# An antibody at the methionine patch of ribosomal protein uS9

A methionine sits on a surface loop of our target, the small ribosomal subunit protein uS9 from Anaeromyxobacter sp. With two more methionines, a valine and an isoleucine, it forms a greasy patch bordered by acids and lysines. The binder is an antibody Fv with a heavy chain (HC) and a light chain (LC).

Target sequence: MAIQANMTVGRRKEAVARVRLVPGTGNITINGRSMDEYFGRETSKMILVEPLKLVDQMGKLDVFVNAAGGGLSGQAGAIRHGISRALVELNPEYRPVLKKAGFMTRDARAVERKKYGRPGARKRFQFSKR

Starting design: VH: QVQLQESGPGLVKPSETLSLTCTVSGFKINTFDWHWVRQAPGKGLEWLGVIYSRGRTSYNTPFTSRLTISVDTSKNQFSLKLSSVTAADTAVYYCARGGFFGFDHWGQGTLVTVSS VL: EIVLTQSPDFQSVTPKEKVTITCRASQSVGSGLHWYQQKPDQSPKLLIKHAKYLQSGIPSRFSGSGSGTDFTLTINSLEAEDAATYYCQQSYSGLYTFGQGTKLEIK

The two are predicted to dock like this:
């Protein structure tokens, strides 16, 4: 295998994204379409490129995504998660900064809920949150 | 290594159709989004429209009734047609590659003069 | 339509000085704002993408800042070759617009 381009999977709620990175010029393709065609909202595009910005890889990697499930917002989060995992496979030294930013979990709110639901609070209100 | 080159007539009569072609080398045209931008003499830049990698188009509002952008994948070219031109359409026309990350490659531009 | 207004329209500057050009958007464009340099009889050249990210091959004396509606391009030590017209451009809405341009001349 001349180029090691492993597929990674990102998830957000019902959204799933299979992600592959290769060296390139920053071309981002989602379900066979350009990112600009696939996502109409800048906020969605900003979310999915955040890991690339954080590790200074903007415009240096081509990204190929197969996304399914959920809505477009959920898919943007799933892609961000998949890109973050793919970056760590490319260079394990990226993990600390990507983890600190919350990009290594499929749901940044899940990290916040663990902090919030620490001692006692979840036990007292567990039944009311269902 | 990616190069863009505009071509077409430099003189177009009023009320006729302005037609330009951008030839792309160094990349397959169906992997990027391609834009037309123009610049009237002594004036600023004006975005005209885009053709996406899969062939869908989007046009700037003033041009929606007059502008057609198309692609010929076999020739690795995309084209501009602007109908019913007037002297106000005299400009240097640029093709460009890009979108979300800005326009990172531009053709050298071709002047089109609309005159009798 | 998102209108981008640059200031100043024209500036005559001395080499080695710091130059600041501003771009104001009529509504928020987030960080979807880019800067271009255009020399006479040449195509525009991308300098800064997404407000602050320097394009490959652009000298580090160029920098950008801002978000939302107010953006700045800075040249920290002007060189003679920097005499050009500078444009901001937004890609936020998909109906892209450019600022009117800022022309820099060398004294």
């Amino acid at each position: 295998m001349a180029i090691q381009a492993n597929m990674t999977v990102g998830r957000r709620k019902e959204a799933v994204a299979r992600v592959r990175l290769v060296p390139g010029t920053g071309n981002i393709t989602i379900n066979g379409r350009s990112m600009d065609e696939y996502f109409g909202r800048e906020t969605s595009k900003m979310i999915l490129v955040e890991p690339l910005k954080l590790v200074d890889q903007m415009g240096k990697l081509d990204v190929f995504v197969n996304a399914a499930g959920g809505g477009l917002s959920g898919q943007a989060g799933a892609i961000r998660h998949g890109i973050s995992r793919a970056l760590v496979e490319l260079n394990p030294e990226y993990r600390p900064v990507l983890k600190k930013a919350g990009f290594m979990t499929r749901d940044a709110r899940a990290v916040e809920r663990k902090k919030y639901g620490r001692p006692g609070a979840r036990k007292r209100f567990q039944f009311s949150k269902r | 290594q990616v190069q863009l080159q505009e071509s077409g007539p430099g003189l177009v009569k009023p009320s006729e159709t302005l037609s330009l072609t951008c030839t792309v080398s160094g990349f397959k045209i169906n992997t990027f989004d391609w834009h037309w931008v123009r610049q009237a003499p002594g004036k600023g830049l004006e975005w005209l429209g885009v053709i996406y990698s899969r062939g869908r188009t989007s046009y700037n509002t003033p041009f929606t009734s007059r502008l057609t952008i198309s692609v010929d994948t076999s020739k690795n070219q995309f084209s501009l047609k602007l109908s019913s031109v007037t002297a106000a359409d005299t400009a240097v026309y640029y093709c460009a590659r890009g979108g979300f990350f800005g326009f990172d490659h531009w053709g050298q531009g071709t002047l089109v003069t609309v005159s009798s | 339509e998102i209108v981008l207004t640059q200031s100043p329209d024209f500036q005559s500057v001395t080499p080695k000085e710091k130059v600041t050009i501003t771009c104001r958007a009529s509504q928020s464009v987030g960080s979807g704002l880019h800067w271009y340099q255009q020399k006479p009889d040449q195509s525009p050249k991308l300098l800064i993408k997404h407000a602050k990210y320097l394009q490959s091959g652009i000298p580090s004396r160029f920098s950008g800042s801002g978000s939302g509606t107010d953006f700045t391009l800075t040249i920290n030590s002007l060189e003679a070759e920097d005499a050009a017209t500078y444009y901001c451009q937004q890609s936020y809405s998909g109906l892209y617009t450019f600022g009117q341009g800022t022309k820099l001349e060398i004294k």

All structures and binding effects here are computed, not measured. Numbering runs sequentially along each chain, and residues without an HC or LC label belong to the target. Each mutant is built from, and compared with, the best design so far, called the template.

## The heavy chain's second and third loops

Against the template, the HC R56Y mutant loses heavily on predicted affinity. HC Arg56, in CDR-H2, lies against Glu37 and forms a salt bridge with it. Tyrosine has no positive charge to offer that acid, which may explain the loss, although the mutant yields no reliable bound structure to check.

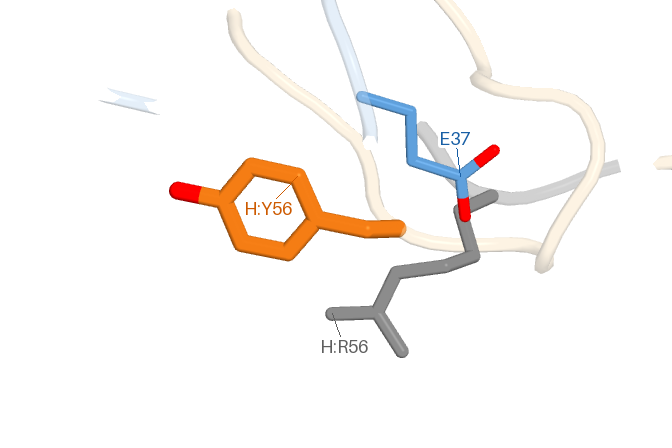
HC R56Y beside Glu37, with the old side chain in gray, the new one in orange and the target in blue. These views use one predicted model apiece and draw its polar contacts as dashes; only those that persist from model to model count as bonds in the text.

With HC F100R introduced, modelled affinity falls sharply. HC Phe100, in CDR-H3, rests against Met35, Lys45, Met46 and Val49, while its backbone hydrogen-bonds to Asp36. The arginine version cannot be placed on the target with confidence. A likely reason is that this largely nonpolar surface suits a flat ring and offers little compensation for burying a charge.

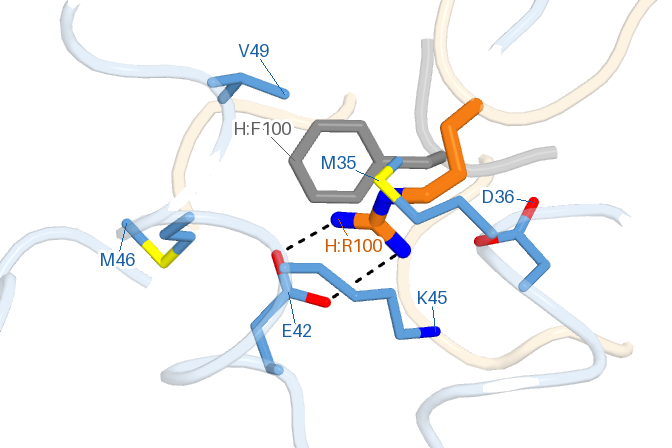
HC F100R with Met35, Asp36, Glu42, Lys45, Met46 and Val49.

## The light chain's first loop and the nonpolar patch

Introduce LC S31D and what you get is a large improvement in predicted binding. LC Ser31, in CDR-L1, only grazes Met46 and Lys53, whereas aspartate forms a salt bridge with Lys53. A short acid seems well matched to this lysine on a target helix. Across the interface, HC Arg54 takes over from HC Arg56 in leaning on Glu37. This mutant becomes the template.

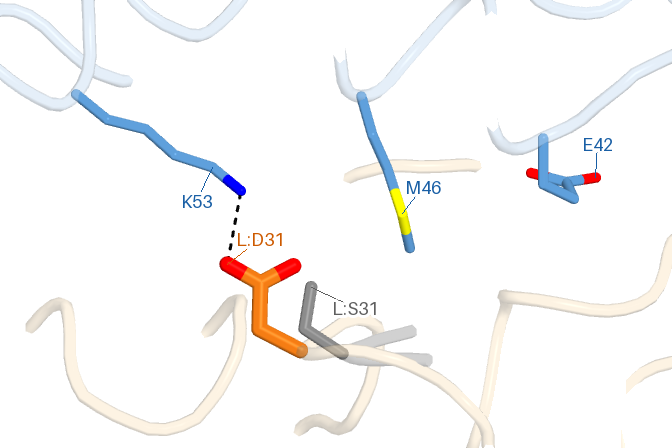
LC S31D with Glu42, Met46 and Lys53.

What HC F101I does to computed binding is weaken it. HC Phe101, in CDR-H3, spans Ile28, Met35, Val49 and Met58, but isoleucine settles against Gly26 instead. New hydrogen bonds from the light chain to Glu42 and the Lys53 backbone do not make up the difference. Isoleucine is also hydrophobic, so the missing ingredient is probably the ring's reach and shape.

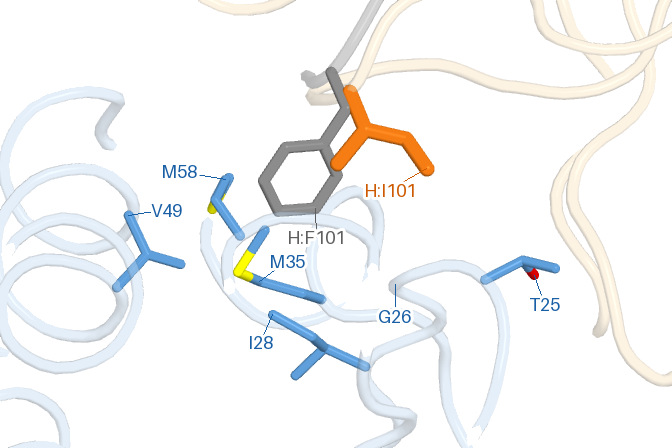
HC F101I among Gly26, Ile28, Met35, Val49 and Met58.

The LC G30Y mutant roughly ties with the template on predicted affinity. LC Gly30, in CDR-L1, hardly reaches Met46, and tyrosine lays a ring against it. An added contact need not bring a net gain, and the glycine stays.

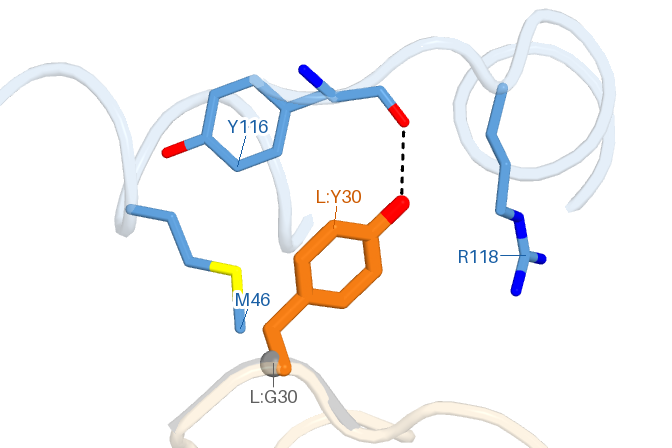
LC G30Y with Met46, Tyr116 and Arg118, the old binder laid onto the new pose.

With HC F101Y and LC K49E introduced together, expected affinity drops steeply. The first puts a hydroxyl on the ring that meets Ile28, Met35, Val49 and Met58. The second reverses the charge of a framework residue that just brushes Met58 and Gly59. Burying a hydroxyl could be costly, but no dependable complex emerges, and neither mutation can be blamed alone.

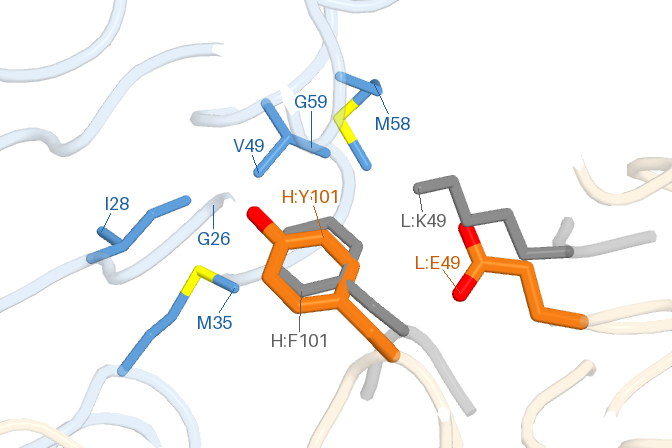
HC F101Y and LC K49E with Gly26, Ile28, Met35, Val49, Met58 and Gly59.

## Around Lys53 and along the rim

Combine LC D31E with LC Y53D and the result is a large decline in modelled binding. Glutamate at LC position 31 loses the salt bridge and only skims Met46 and Lys53. In CDR-L2, the aspartate replacing LC Tyr53 picks up a bridge to Lys53, but the ring that lay against that lysine is gone. Among other shifts, LC His50 moves from Met58 to Met46, and LC Tyr92 leaves Met46. Apparently a salt bridge is worth only as much as its geometry and the surrounding packing allow.

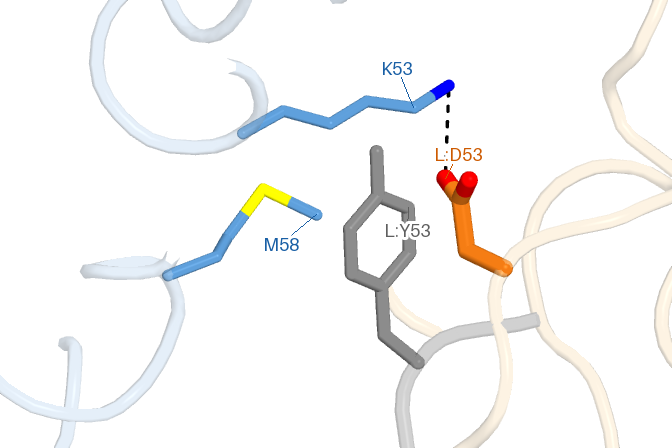
LC Y53D with Lys53 and Met58.

What HC T31G and HC D104H do to predicted binding is leave it about as it is. In the template, neither HC Thr31 in CDR-H1 nor HC Asp104 in CDR-H3 keeps a steady hold on the target. The new glycine grazes Ser34, and the histidine remains unengaged. Hydrogen bonds appear from HC Ser53 to the Ser34 backbone and from HC Arg97 to Asn27 without evident benefit, and the pair is not kept.

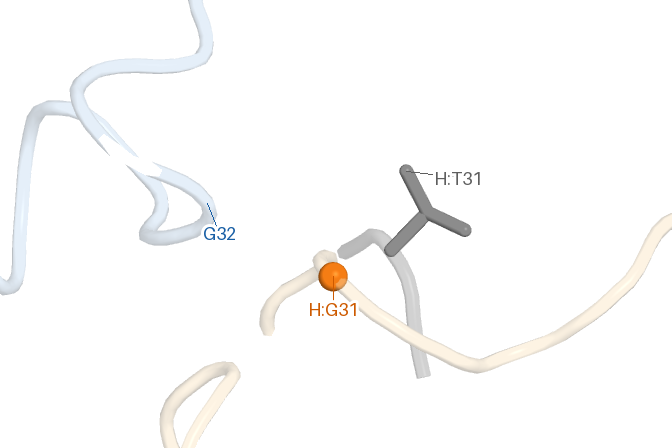
HC T31G near the target's Gly32.

Against the template, the LC H50S mutant loses a great deal of computed affinity. LC His50, in CDR-L2, presses on Met58, which the smaller serine scarcely reaches. LC Tyr53 gains a hydrogen bond to the Lys53 backbone, but that seems a poor exchange for a ring covering the methionine.

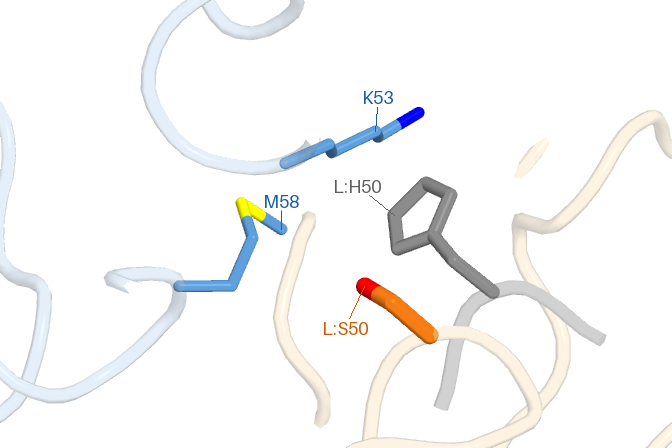
LC H50S with Lys53 and Met58.

With LC G30H and LC Y53G in place, predicted affinity falls. The histidine gains contact with Met46, while the glycine gives up the contact LC Tyr53 makes with Lys53. Since tyrosine at LC position 30 also reaches Met46 and is neutral, the lost CDR-L2 ring is the likelier cause, though this mutant does not isolate it.

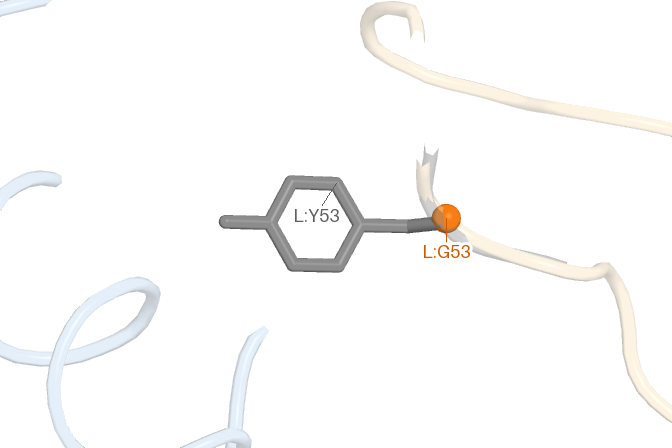
LC Y53G, the old binder laid onto the new pose, with no target residue close enough to draw.

## CDR-H3 and the Gly26 loop

Introduce HC D33G with HC F101L and you get a decline in expected binding. Removing HC Asp33 from CDR-H1 takes a like charge away from Asp36, but also sacrifices a hydrogen bond to Ser34. Leucine, like isoleucine before it, abandons Ile28, Met35, Val49 and Met58 for Gly26, although HC Phe100 now reaches Met58. Either mutation could contribute to the loss.

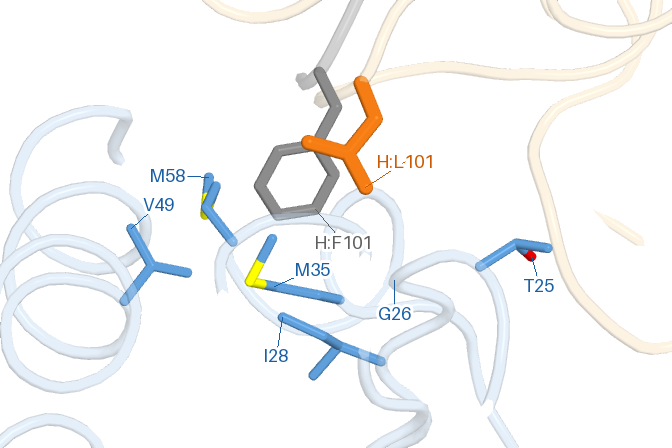
HC F101L among Gly26, Ile28, Met35, Val49 and Met58.

What HC G99D does to modelled binding is weaken it severely. HC Gly99 sits just before the CDR-H3 phenylalanines, in faint contact with Asp36, and the mutant has no trustworthy bound arrangement. Aspartate might repel Asp36, or the loop may simply need glycine's small size and backbone freedom.

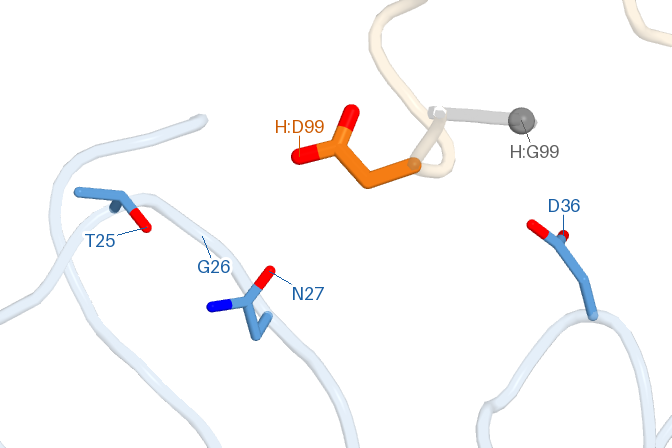
HC G99D laid onto the earlier design's pose, with Thr25, Gly26, Asn27 and Asp36.

The HC F101V mutant trails the template by a wide margin in predicted affinity. Valine also ends up against Gly26, away from the nonpolar side chains the ring covers. HC Phe100 picks up Met58 and LC Lys49 engages Gly59, yet neither rescues it. The aliphatic replacements agree: hydrophobicity without the ring's reach appears insufficient here.

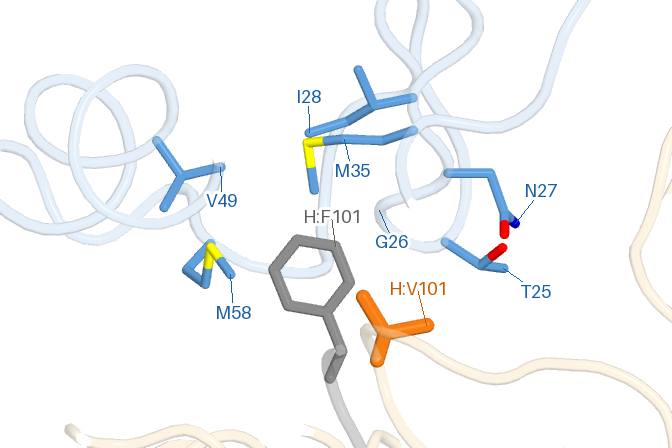
HC F101V among Gly26, Asn27, Ile28, Met35, Val49 and Met58.

## The second loop of each chain

With HC R54G and LC Y53F introduced, computed affinity rises. HC Arg54 hydrogen-bonds to the Gly32 backbone and leans on Glu37. The glycine instead bonds to Glu37 through its own backbone, and neighbouring HC Ser53 gains a hydrogen bond to the Ser34 backbone. On the other side, LC Phe53 retains the contact with Lys53 and adds Met58.

A closer-fitting CDR-H2 and a more hydrophobic ring beside the methionine are both plausible contributors, and their shares cannot be separated. Both mutations enter the template.

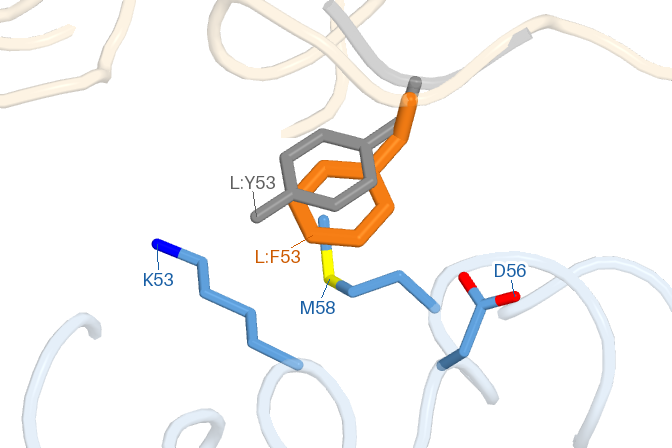
LC Y53F with Lys53, Asp56 and Met58.

## The flanks of CDR-H3 and the first loops

Introduce HC G99N and what follows is a steep decline in predicted binding. Where glycine grazes Asp36, asparagine hydrogen-bonds to the Gly26 backbone. Meanwhile HC Phe101 trades Met35 and Val49 for Gly26 and Gly59, and LC His50 loses Lys53. Since a neutral side chain hurts as well as an acidic one, charge repulsion cannot be the whole story. Glycine probably lets the loop seat its rings properly.

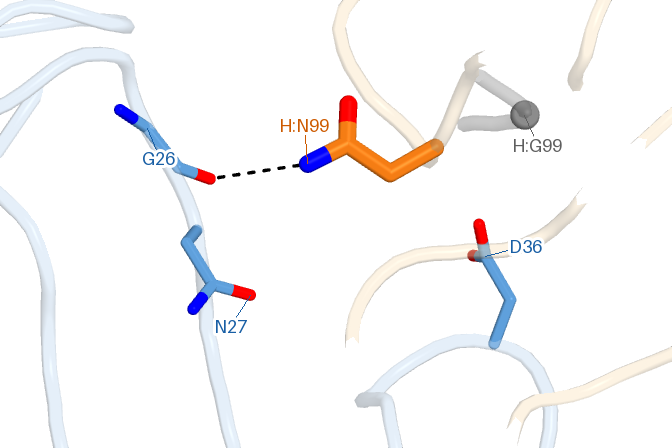
HC G99N with Gly26, Asn27 and Asp36.

What HC F32Y and LC G30Y do to modelled binding is leave it essentially unchanged. In CDR-H1, tyrosine rests on Asn27 just as HC Phe32 does. LC Tyr30 again reaches Met46, where the glycine has no lasting contact, and LC Tyr92 picks up Glu42. These positions seem to tolerate the additions without rewarding them, so the template stands.

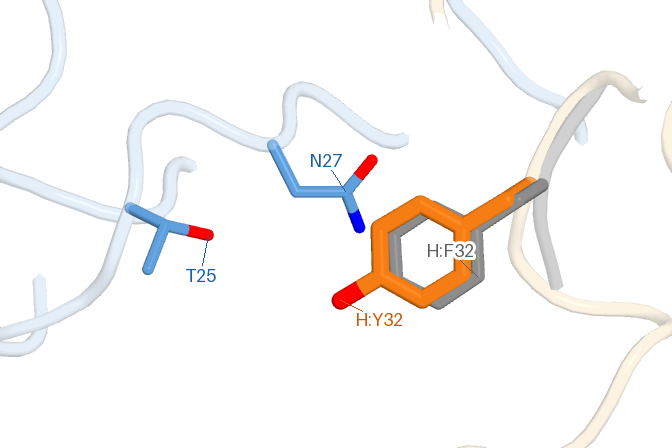
HC F32Y with Thr25 and Asn27.

Against the template, the mutant combining HC G99N and HC D104H loses on predicted affinity. This time the asparagine only brushes Gly26 and Asp36, and the histidine, replacing an unengaged aspartate, just reaches Thr25. LC Tyr96 gains a hydrogen bond to Asp36, but HC Phe100 lets go of Val49. The loss is milder than with HC G99N alone, so the histidine may soften it, though its faint contact does not explain how.

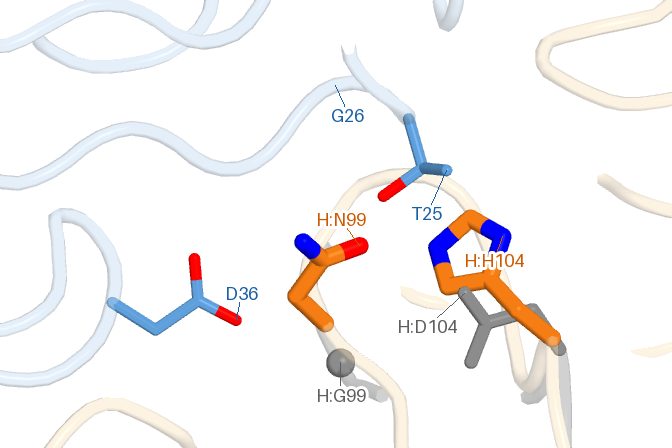
HC G99N and HC D104H with Thr25, Gly26 and Asp36.

## The whole interface

The best design carries LC S31D, HC R54G and LC Y53F. It is predicted to bind far better than the starting antibody, with a confidently modelled interface.

Final design: VH: QVQLQESGPGLVKPSETLSLTCTVSGFKINTFDWHWVRQAPGKGLEWLGVIYSGGRTSYNTPFTSRLTISVDTSKNQFSLKLSSVTAADTAVYYCARGGFFGFDHWGQGTLVTVSS VL: EIVLTQSPDFQSVTPKEKVTITCRASQSVGDGLHWYQQKPDQSPKLLIKHAKFLQSGIPSRFSGSGSGTDFTLTINSLEAEDAATYYCQQSYSGLYTFGQGTKLEIK

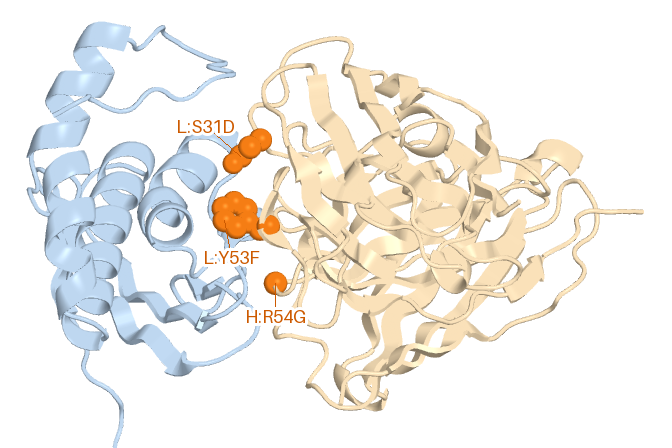
The final complex, with the target in pale blue, the binder in pale orange and the side chains that differ from the start as orange spheres.

At the centre, the predictions favor rings over the methionine patch. HC Phe100 covers Met35, Lys45, Met46 and Val49, while HC Phe101 covers Ile28, Met35, Val49 and Met58, with glycine preferred just before them at HC position 99. On the light chain side, they favor a short acid, LC Asp31, paired with Lys53, and the rings of LC His50 and LC Phe53 against Lys53 and Met58.

Along the polar stretch from Ser34 to Glu37, the favored design uses hydrogen bonds from HC Asp33, HC Ser53 and the HC Gly54 backbone, with HC Tyr52 lying against Asp36 and Glu37. Arginine is preferred to tyrosine at HC position 56 in the starting design, although it is not among the final contacts.

The predictions argue against a positive charge at HC position 100, aliphatic replacements for HC Phe101, aspartate or asparagine at HC position 99, and shrinking LC His50. Extra bulk at LC position 30 earns nothing. Above all, they favor keeping the central rings seated, since new hydrogen bonds elsewhere repeatedly fail to make up for lost packing on the patch.